Designing an antibody Fv against HypA

How can a binder hold a surface that mixes opposite charges with exposed nonpolar groups? On this site of the hydrogenase maturation factor HypA, from the PVC group, a helix presents a glutamate beside two arginines, so a charge that suits one neighbor may repel another. Nearby, a loop offers a tryptophan flanked by polar groups.

Target sequence: MHEMSIAIEIVHQAERIAREHQASRVDEIEVEVGVMQQVVHEALHLAFEAAVEQTWLQGVKLRITEEPLAAICDDCQNTFTPQIDCFVCPRCGQANARITAGDQILLKSMVCQTPEETAES

Starting design: VH: EVQLVESGGGLVQPGGSLRLSCAASGFTFSSYWMTWVRQAPGKGLEWVSYILSSGGNTYYADSVKGRFTISRDNSKNTLYLQMNSLRAEDTAVYYCARGDQAGPYGGLGVWGQGTLVTVSS VL: DIQMTQSPSSLSASVGDRVTITCQASQDIFDDLNWYQQKPGKAPKLLIYDATTLQTGVPSRFSGSGSGTDFTFTISSLQPEDIATYYCQQDLLGLFTFGQGTKVEIK

This is the structural model for those sequences.
Amino acid sequence: MHEMSIAIEIVHQAERIAREHQASRVDEIEVEVGVMQQVVHEALHLAFEAAVEQTWLQGVKLRITEEPLAAICDDCQNTFTPQIDCFVCPRCGQANARITAGDQILLKSMVCQTPEETAES
Amino acid sequence: EVQLVESGGGLVQPGGSLRLSCAASGFTFSSYWMTWVRQAPGKGLEWVSYILSSGGNTYYADSVKGRFTISRDNSKNTLYLQMNSLRAEDTAVYYCARGDQAGPYGGLGVWGQGTLVTVSS
Amino acid sequence: DIQMTQSPSSLSASVGDRVTITCQASQDIFDDLNWYQQKPGKAPKLLIYDATTLQTGVPSRFSGSGSGTDFTFTISSLQPEDIATYYCQQDLLGLFTFGQGTKVEIK
């Protein structure tokens, strides 16, 4: 399932960040999903809940935001917001554009706890 | 200096109960997640359970769910494993181990020497 | 559940030989794999974490490689003190699964 593969990737990215920051608990994950991924947000929430069930990440709040599409025309260097099914440059009319945003899945932020925060309190 | 010492092992009948203890010293016990790993005679390692640093979050292998309860007392620097409804396949050396990271990732860097549990008629 | 399969179950090699042990995961576990050494009568000792990173104090003759589902542990030049059973272990999602172990002996 497309959304399940994305959910597992989110989990791996979150665990990497948790290791880097010595997090002992994760409360919230914000993910920015590019429109080119064609993700159904409700399906991604369900896939994420399934992926973390009975793990230390169970109950983590997942927030999904959409990364808007952006492109640059290789012929005239115009930057524009294409539609997902139309990459024609509005300035020169050529169909020679490359995506500069909206084709990735980015872990945007994470709210977590560390042992020093809990130990000091 | 960093030490984990298990106790409470012994011989018990099938259906019986035992409580294992793991005394920790040489580190800030309340900052670390803790785990139990067991090894049947002549067999490999099997993860049993872990508990996060605060003690409220516990996780179990399917083979012990509903029968074993992990707990900790951070004021006494002690980890516990309550084992109920014991079966012959629970016969093993039980190791207490500490992760090197604040959360359940990145391997088990500190181990006790183990305590033997024998479940036999 | 994620299953971890080690190969071989046992091996014998001479001092100075290169020794290679493999570990295969039943699904993609990225680099979330650790290697342990257990000498007879002793508790396990962590050697390598995150597939490739040597634990502090571990000799450089030990190394790990791989990602995804296929992982390799190598002893570049086997020493007498390396007689032990070696275990891989995955920790993706905080769900821990060990391989069945590989016993290493000296001829």

All structures and binding effects here are computed, and none is an experimental measurement. Numbering is sequential along each chain, rather than by an antibody scheme. Binder residues are marked VH or VL, and unmarked residues belong to the target.

At the start, the VL loops face the helix bearing Val11, Glu15 and Arg19, while VH CDR-H2 and CDR-H3 gather around Trp56. Each design adds mutations to the best design so far and is compared with it.

1. Problem: Is VH P104I + VL L92F + VL L93T tolerated without loss of affinity? Solution: No, predicted affinity falls. Beforehand, VH Pro104 rests on Trp56, VL Leu92 grazes Glu15, and VL Leu93 packs on Val11 while its backbone hydrogen-bonds to Glu15. The variant has no reliable pose, so its contacts cannot explain the loss.

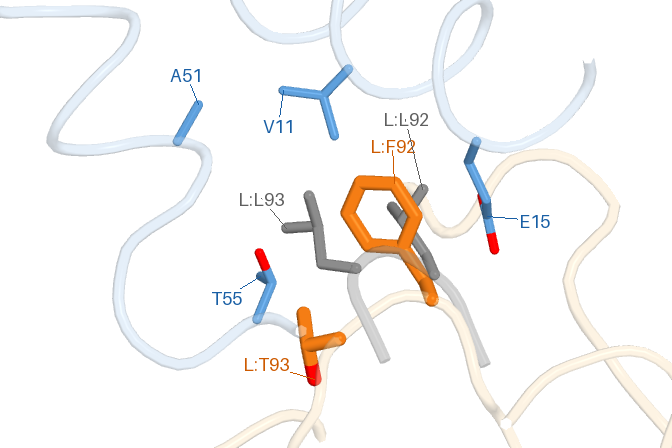
VL L93T and L92F near Val11, Glu15 and Thr55, with old side chains gray, new ones orange and target residues blue. Only one of the repeated predictions is pictured each time, with dashes for its possible hydrogen bonds; the text counts only contacts that most of the models share.

2. Problem: Predict the consequence of VH Y105F + VL D32N + VL L93F for target engagement. Solution: Probably little change, so the starting design stays. Lacking a hydroxyl, VH Phe105 loses the hydrogen bonds to the Ala18 and Ala23 backbone but still lies against Arg19 and Trp56. VL Asn32 removes a negative charge near Glu15 and hydrogen-bonds to Arg19, while VL Phe93 adds contact with Thr55. Gains and losses may cancel.

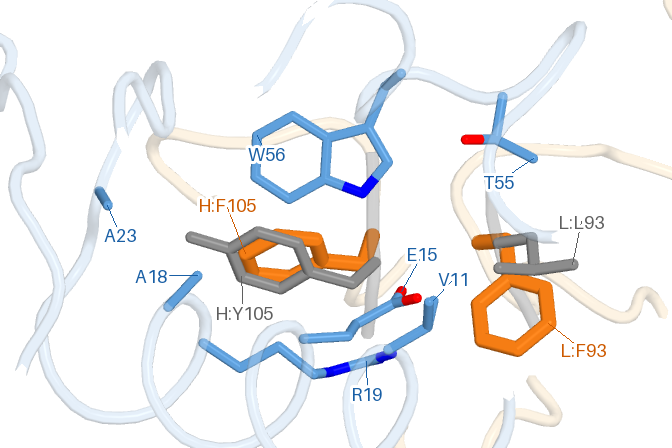
VH Y105F and VL L93F with Val11, Ala18, Arg19, Ala23, Thr55 and Trp56.

3. Problem: How does VH D100E + VH A102V + VL L95R stack up against the best design so far? Solution: Far ahead in predicted binding, and all three mutations carry forward. In CDR-L3, VL Arg95 keeps the leucine's contact with Thr55, lies along Gln54 and hydrogen-bonds to its backbone. VH Val102 still covers Ser24 and Pro115 but leaves Gln22, and VH residue 100 makes no lasting contact in either form. Arginine's reach and donor groups plausibly suit the loop, though its contribution is not isolated.

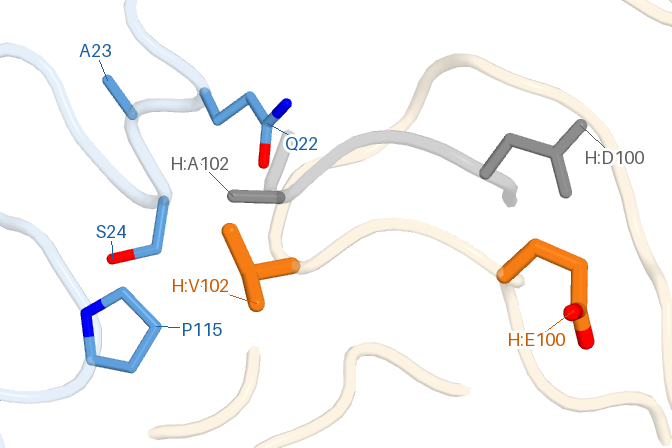
VH A102V and D100E beside Gln22, Ala23, Ser24 and Pro115.

4. Problem: Does affinity survive VH P104I + VH Y105I + VL D32L? Solution: No, the predicted loss is large. The mutations remove the CDR-H3 proline and tyrosine rings from Trp56, along with VL Asp32's salt bridges to Arg16 and Arg19. Aliphatic replacements cannot supply the polar bonds, but without a dependable pose the cause stays uncertain.

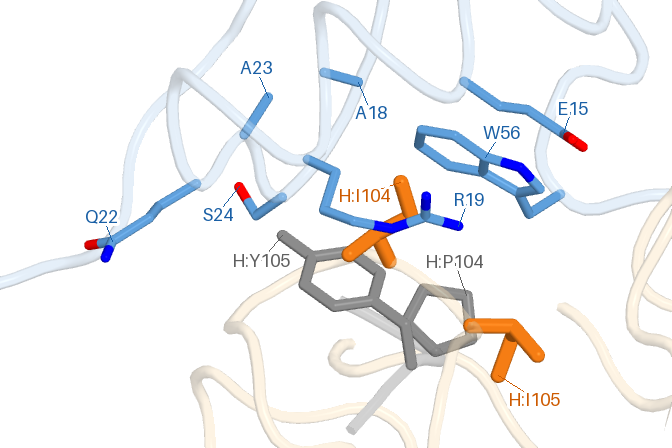
VH Y105I and P104I near Arg19, Gln22, Ala23 and Trp56.

5. Problem: Predict the effect of VL D91E on engagement. Solution: Probably much weaker engagement. This CDR-L3 acid forms a salt bridge with Arg19 before and after, but VL Phe30 loses its packing on Arg16, as does VL Asp32 on Arg19. The extra methylene may disturb the neighboring CDR-L1 contacts in this setting.

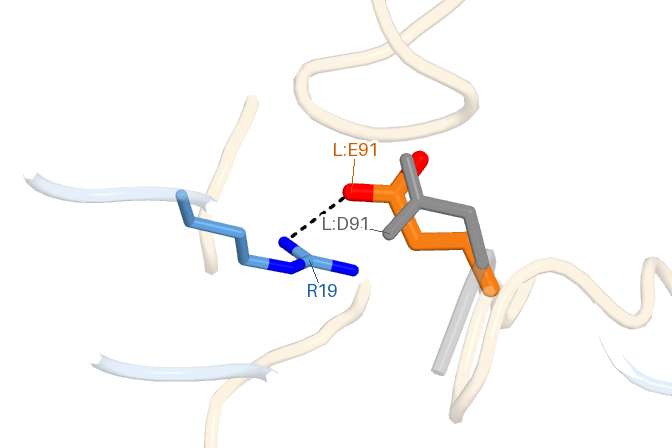
VL D91E beside Arg19.

6. Problem: How does VH L52K + VL D32E + VL L93F compare with the best design so far? Solution: Far behind in predicted binding. VH Leu52 only brushes Ser24, whereas VL Asp32 pairs with both helix arginines and VL Leu93 nestles among Val11, His12, Glu15 and Thr55. No trustworthy pose emerges. Since VL Phe93 also appears in design 2, which holds level, it cannot simply be blamed.

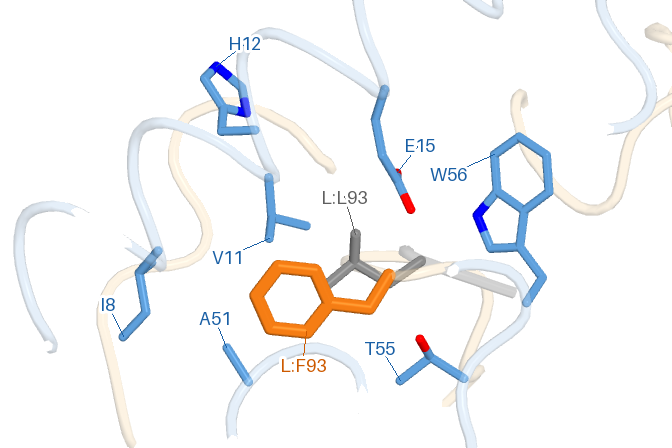
VL L93F among Val11, His12, Glu15, Thr55 and Trp56.

7. Problem: Is VL L93I + R95G tolerated? Solution: No, modelled affinity drops sharply. The binder shifts, and VL Ile93 meets Ile8 instead of spanning helix and loop. VL Gly95 hydrogen-bonds to Gln54 backbone to backbone but has no side chain to lay against it or Thr55. VH gains contacts with this target loop, yet VL Asp32 loses Arg19. Together, the two original CDR-L3 side chains seem to hold the binder in register.

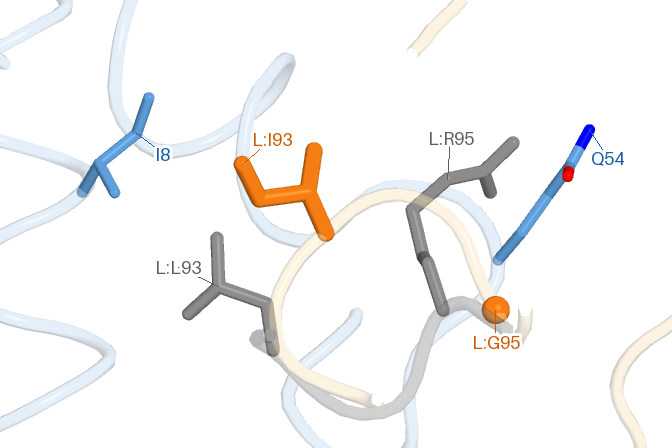
VL L93I and R95G with Ile8 and Gln54, the old binder laid onto the new pose.

8. Problem: What does VH Y105W + VL D50E + VL L93K do to engagement? Solution: It probably weakens it greatly. VL Asp50 only skims Arg19, but the other two positions are central. Tryptophan may crowd the space VH Tyr105 fills between Arg19 and Trp56, and lysine brings charge to VL Leu93's partly nonpolar niche. Both ideas are conjecture, as the pose is unresolved.

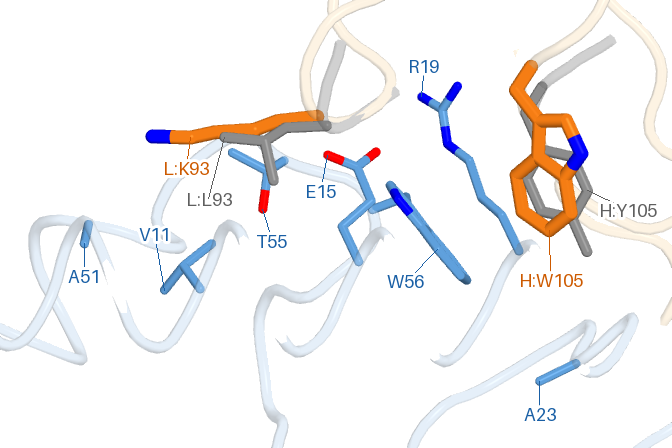
VL L93K and VH Y105W near Val11, Glu15, Arg19 and Trp56.

9. Problem: Where does VL D32Y stand against the best design so far? Solution: Ahead in predicted binding, and it is kept. In CDR-L1, VL Asp32 forms salt bridges with Arg16 and Arg19 but sits close to the like-charged Glu15. Tyrosine instead packs against Glu15 and Arg19, while VL Phe30 and VL Asp31 let go of Arg16. A broad neutral ring and relief from repulsion apparently outweigh the lost ion pairs.

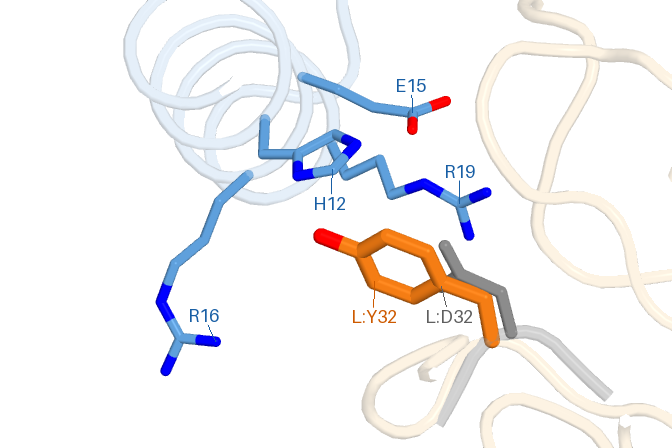
VL D32Y with His12, Glu15, Arg16 and Arg19.

10. Problem: Is VH L52G + VL D91E tolerated without loss of affinity? Solution: Yes, predicted affinity even improves, and both carry forward. VL Glu91 keeps the Arg19 salt bridge. VH residue 52 has no stable contact either way, but VH Trp33 now packs on Trp56 and hydrogen-bonds to the Ser24 backbone, and VH Asn57 bonds to the Trp56 backbone. Removing the leucine may let them approach. VL D91E is unfavorable in design 5, so its effect may depend on VL Tyr32 or VH Gly52.

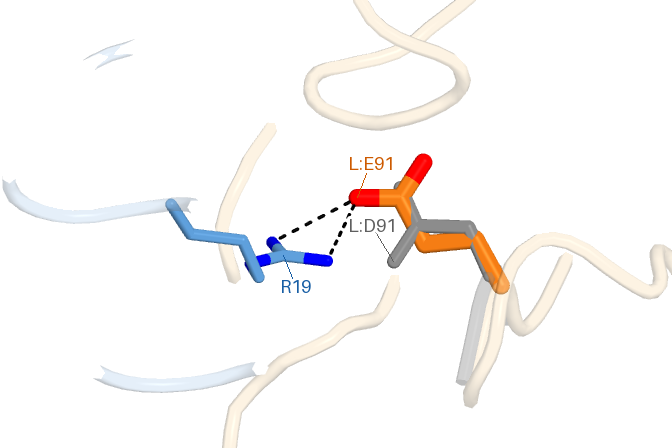
VL D91E next to Arg19.

11. Problem: Predict the consequence of VH G103T. Solution: Probably far weaker engagement. VH Gly103, in CDR-H3, lightly touches Ala23 and Ser24. A branched side chain may not fit there, or the loop may need glycine's backbone freedom. The variant gives no credible pose to distinguish these ideas.

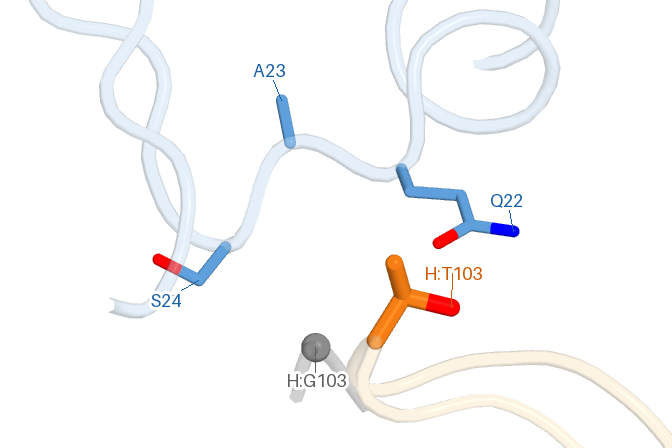
VH G103T near Gln22, Ala23 and Ser24.

12. Problem: How does VH W33M + VL Y32H + VL E91D measure up to the best design so far? Solution: Behind it in predicted binding. VH Met33 loses the tryptophan's hold on Ser24 and Trp56. VL His32 hydrogen-bonds to His12 instead of covering Glu15 and Arg19, and VL Asp91 no longer pairs with Arg19. New contacts from VH Tyr50, VH Tyr59 and VH Gln101 apparently do not compensate.

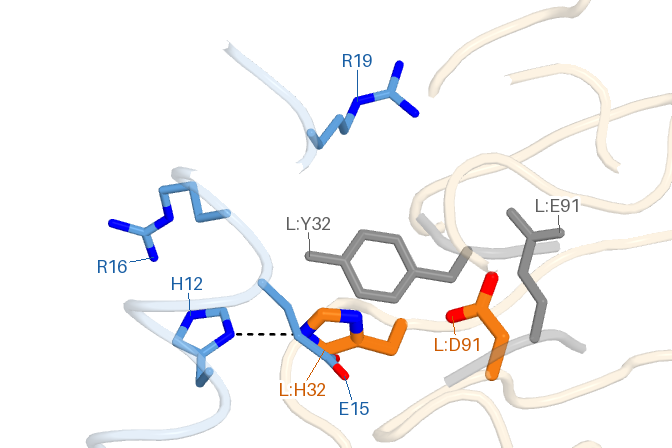
VL Y32H and E91D with His12, Glu15, Arg16 and Arg19.

13. Problem: Does affinity hold with VH P104G + VH G106K + VL G94R? Solution: No, computed affinity falls steeply. VH Gly104 loses the proline's contact with Trp56, and VH Lys106 finds no steady partner where glycine grazed Arg19. VL Arg94, previously a glycine in slight contact, now leans on Trp56, while VH Trp33 loses both Trp56 and Ser24. The original arrangement around Trp56 seems the better fit.

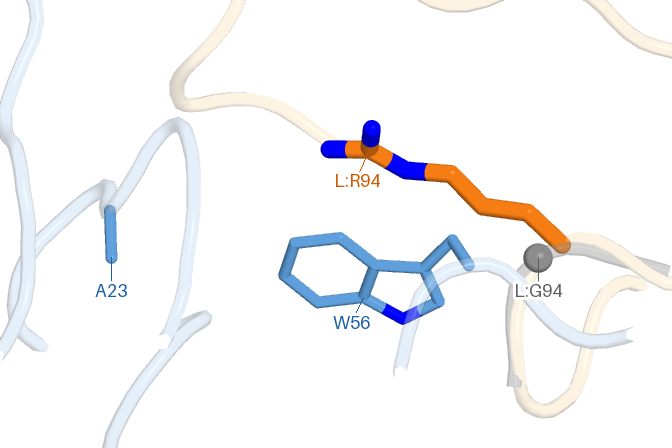
VL G94R with Ala23 and Trp56.

14. Problem: Predict how VH Y105G + VL Y32D + VL E91S affects engagement. Solution: Probably much weaker engagement. VH Gly105 gives up the tyrosine's packing and its bond to Ala23, and VL Ser91 loses the Arg19 salt bridge. VL Asp32 pairs with Arg19 but restores the like charge near Glu15. The binder moves and VH Trp33 disengages. Stripping both rings from Arg19 plausibly contributes.

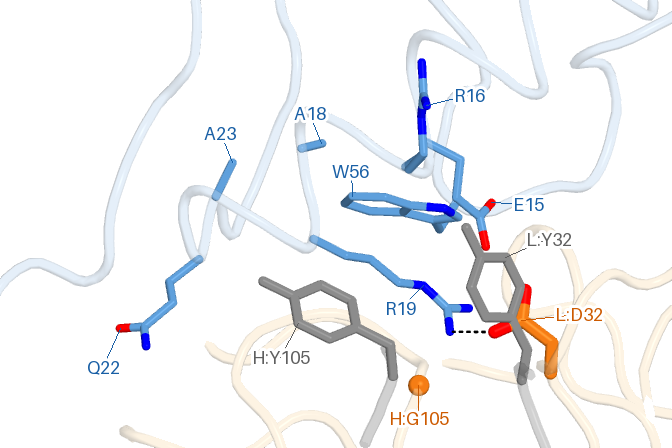
VH Y105G and VL Y32D around Glu15, Arg19, Ala23 and Trp56.

15. Problem: How does VH P104F + VL D50N + VL R95L stack up against the best design so far? Solution: Far behind in predicted binding. The mutations replace the proline on Trp56, neutralize a CDR-L2 acid now paired with Arg19, and remove the arginine that bonds to Gln54. The pose is too uncertain to show which matters most.

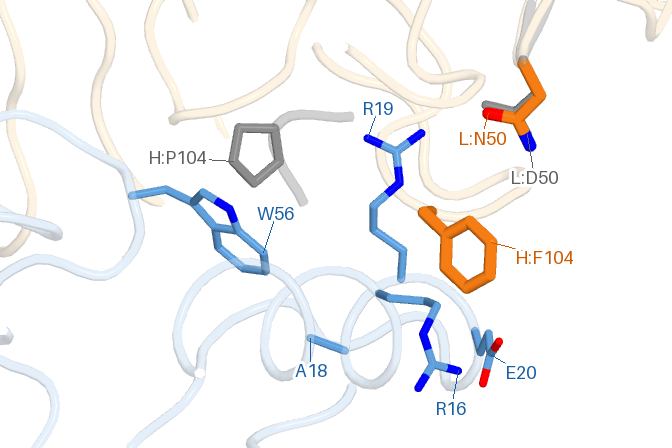
VH P104F and VL D50N near Arg19 and Trp56, the variant laid onto the earlier design's pose.

The best overall is design 10, which carries VH L52G + D100E + A102V and VL D32Y + D91E + L95R. Its modelled interface is confident, and it is predicted to bind far better than the start.

Final design: VH: EVQLVESGGGLVQPGGSLRLSCAASGFTFSSYWMTWVRQAPGKGLEWVSYIGSSGGNTYYADSVKGRFTISRDNSKNTLYLQMNSLRAEDTAVYYCARGEQVGPYGGLGVWGQGTLVTVSS VL: DIQMTQSPSSLSASVGDRVTITCQASQDIFDYLNWYQQKPGKAPKLLIYDATTLQTGVPSRFSGSGSGTDFTFTISSLQPEDIATYYCQQELLGRFTFGQGTKVEIK

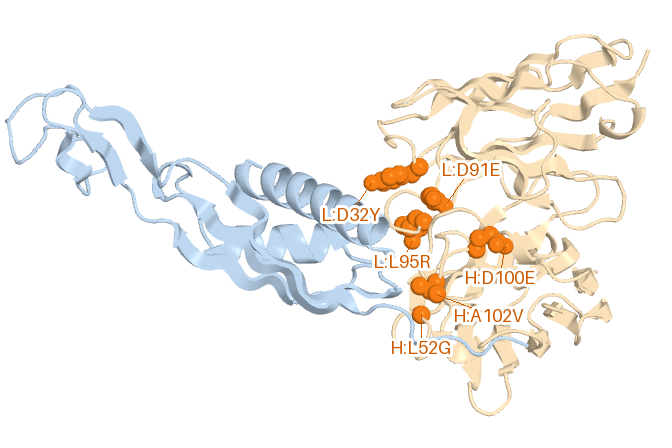
The final complex, with the target pale blue, the binder pale orange and side chains that differ from the start as orange spheres.

What does this target want? On the helix, the predictions favor surrounding Arg19 with aromatic rings at VH 105 and VL 32 and acids at VL 50 and VL 91. Tyrosine outperforms aspartate at VL 32, beside Glu15, while the preferred acid length at VL 91 appears to depend on context.

Around Trp56, they favor VH Trp33, VH Tyr59 and VH Pro104 for packing, with glycine at VH 103 and perhaps VH 52. Leucine at VL 93 spans Val11 and Thr55, and arginine at VL 95 offers Gln54 both a long side chain and a hydrogen bond. Most of these preferences rest on combined mutations and remain tentative.

The predictions argue against adding bulk at VH 103, replacing VH Pro104, removing the ring at VH 105, or placing an acid at VL 32. They also show that a salt bridge can survive while predicted binding falls, so the packing around it deserves equal attention.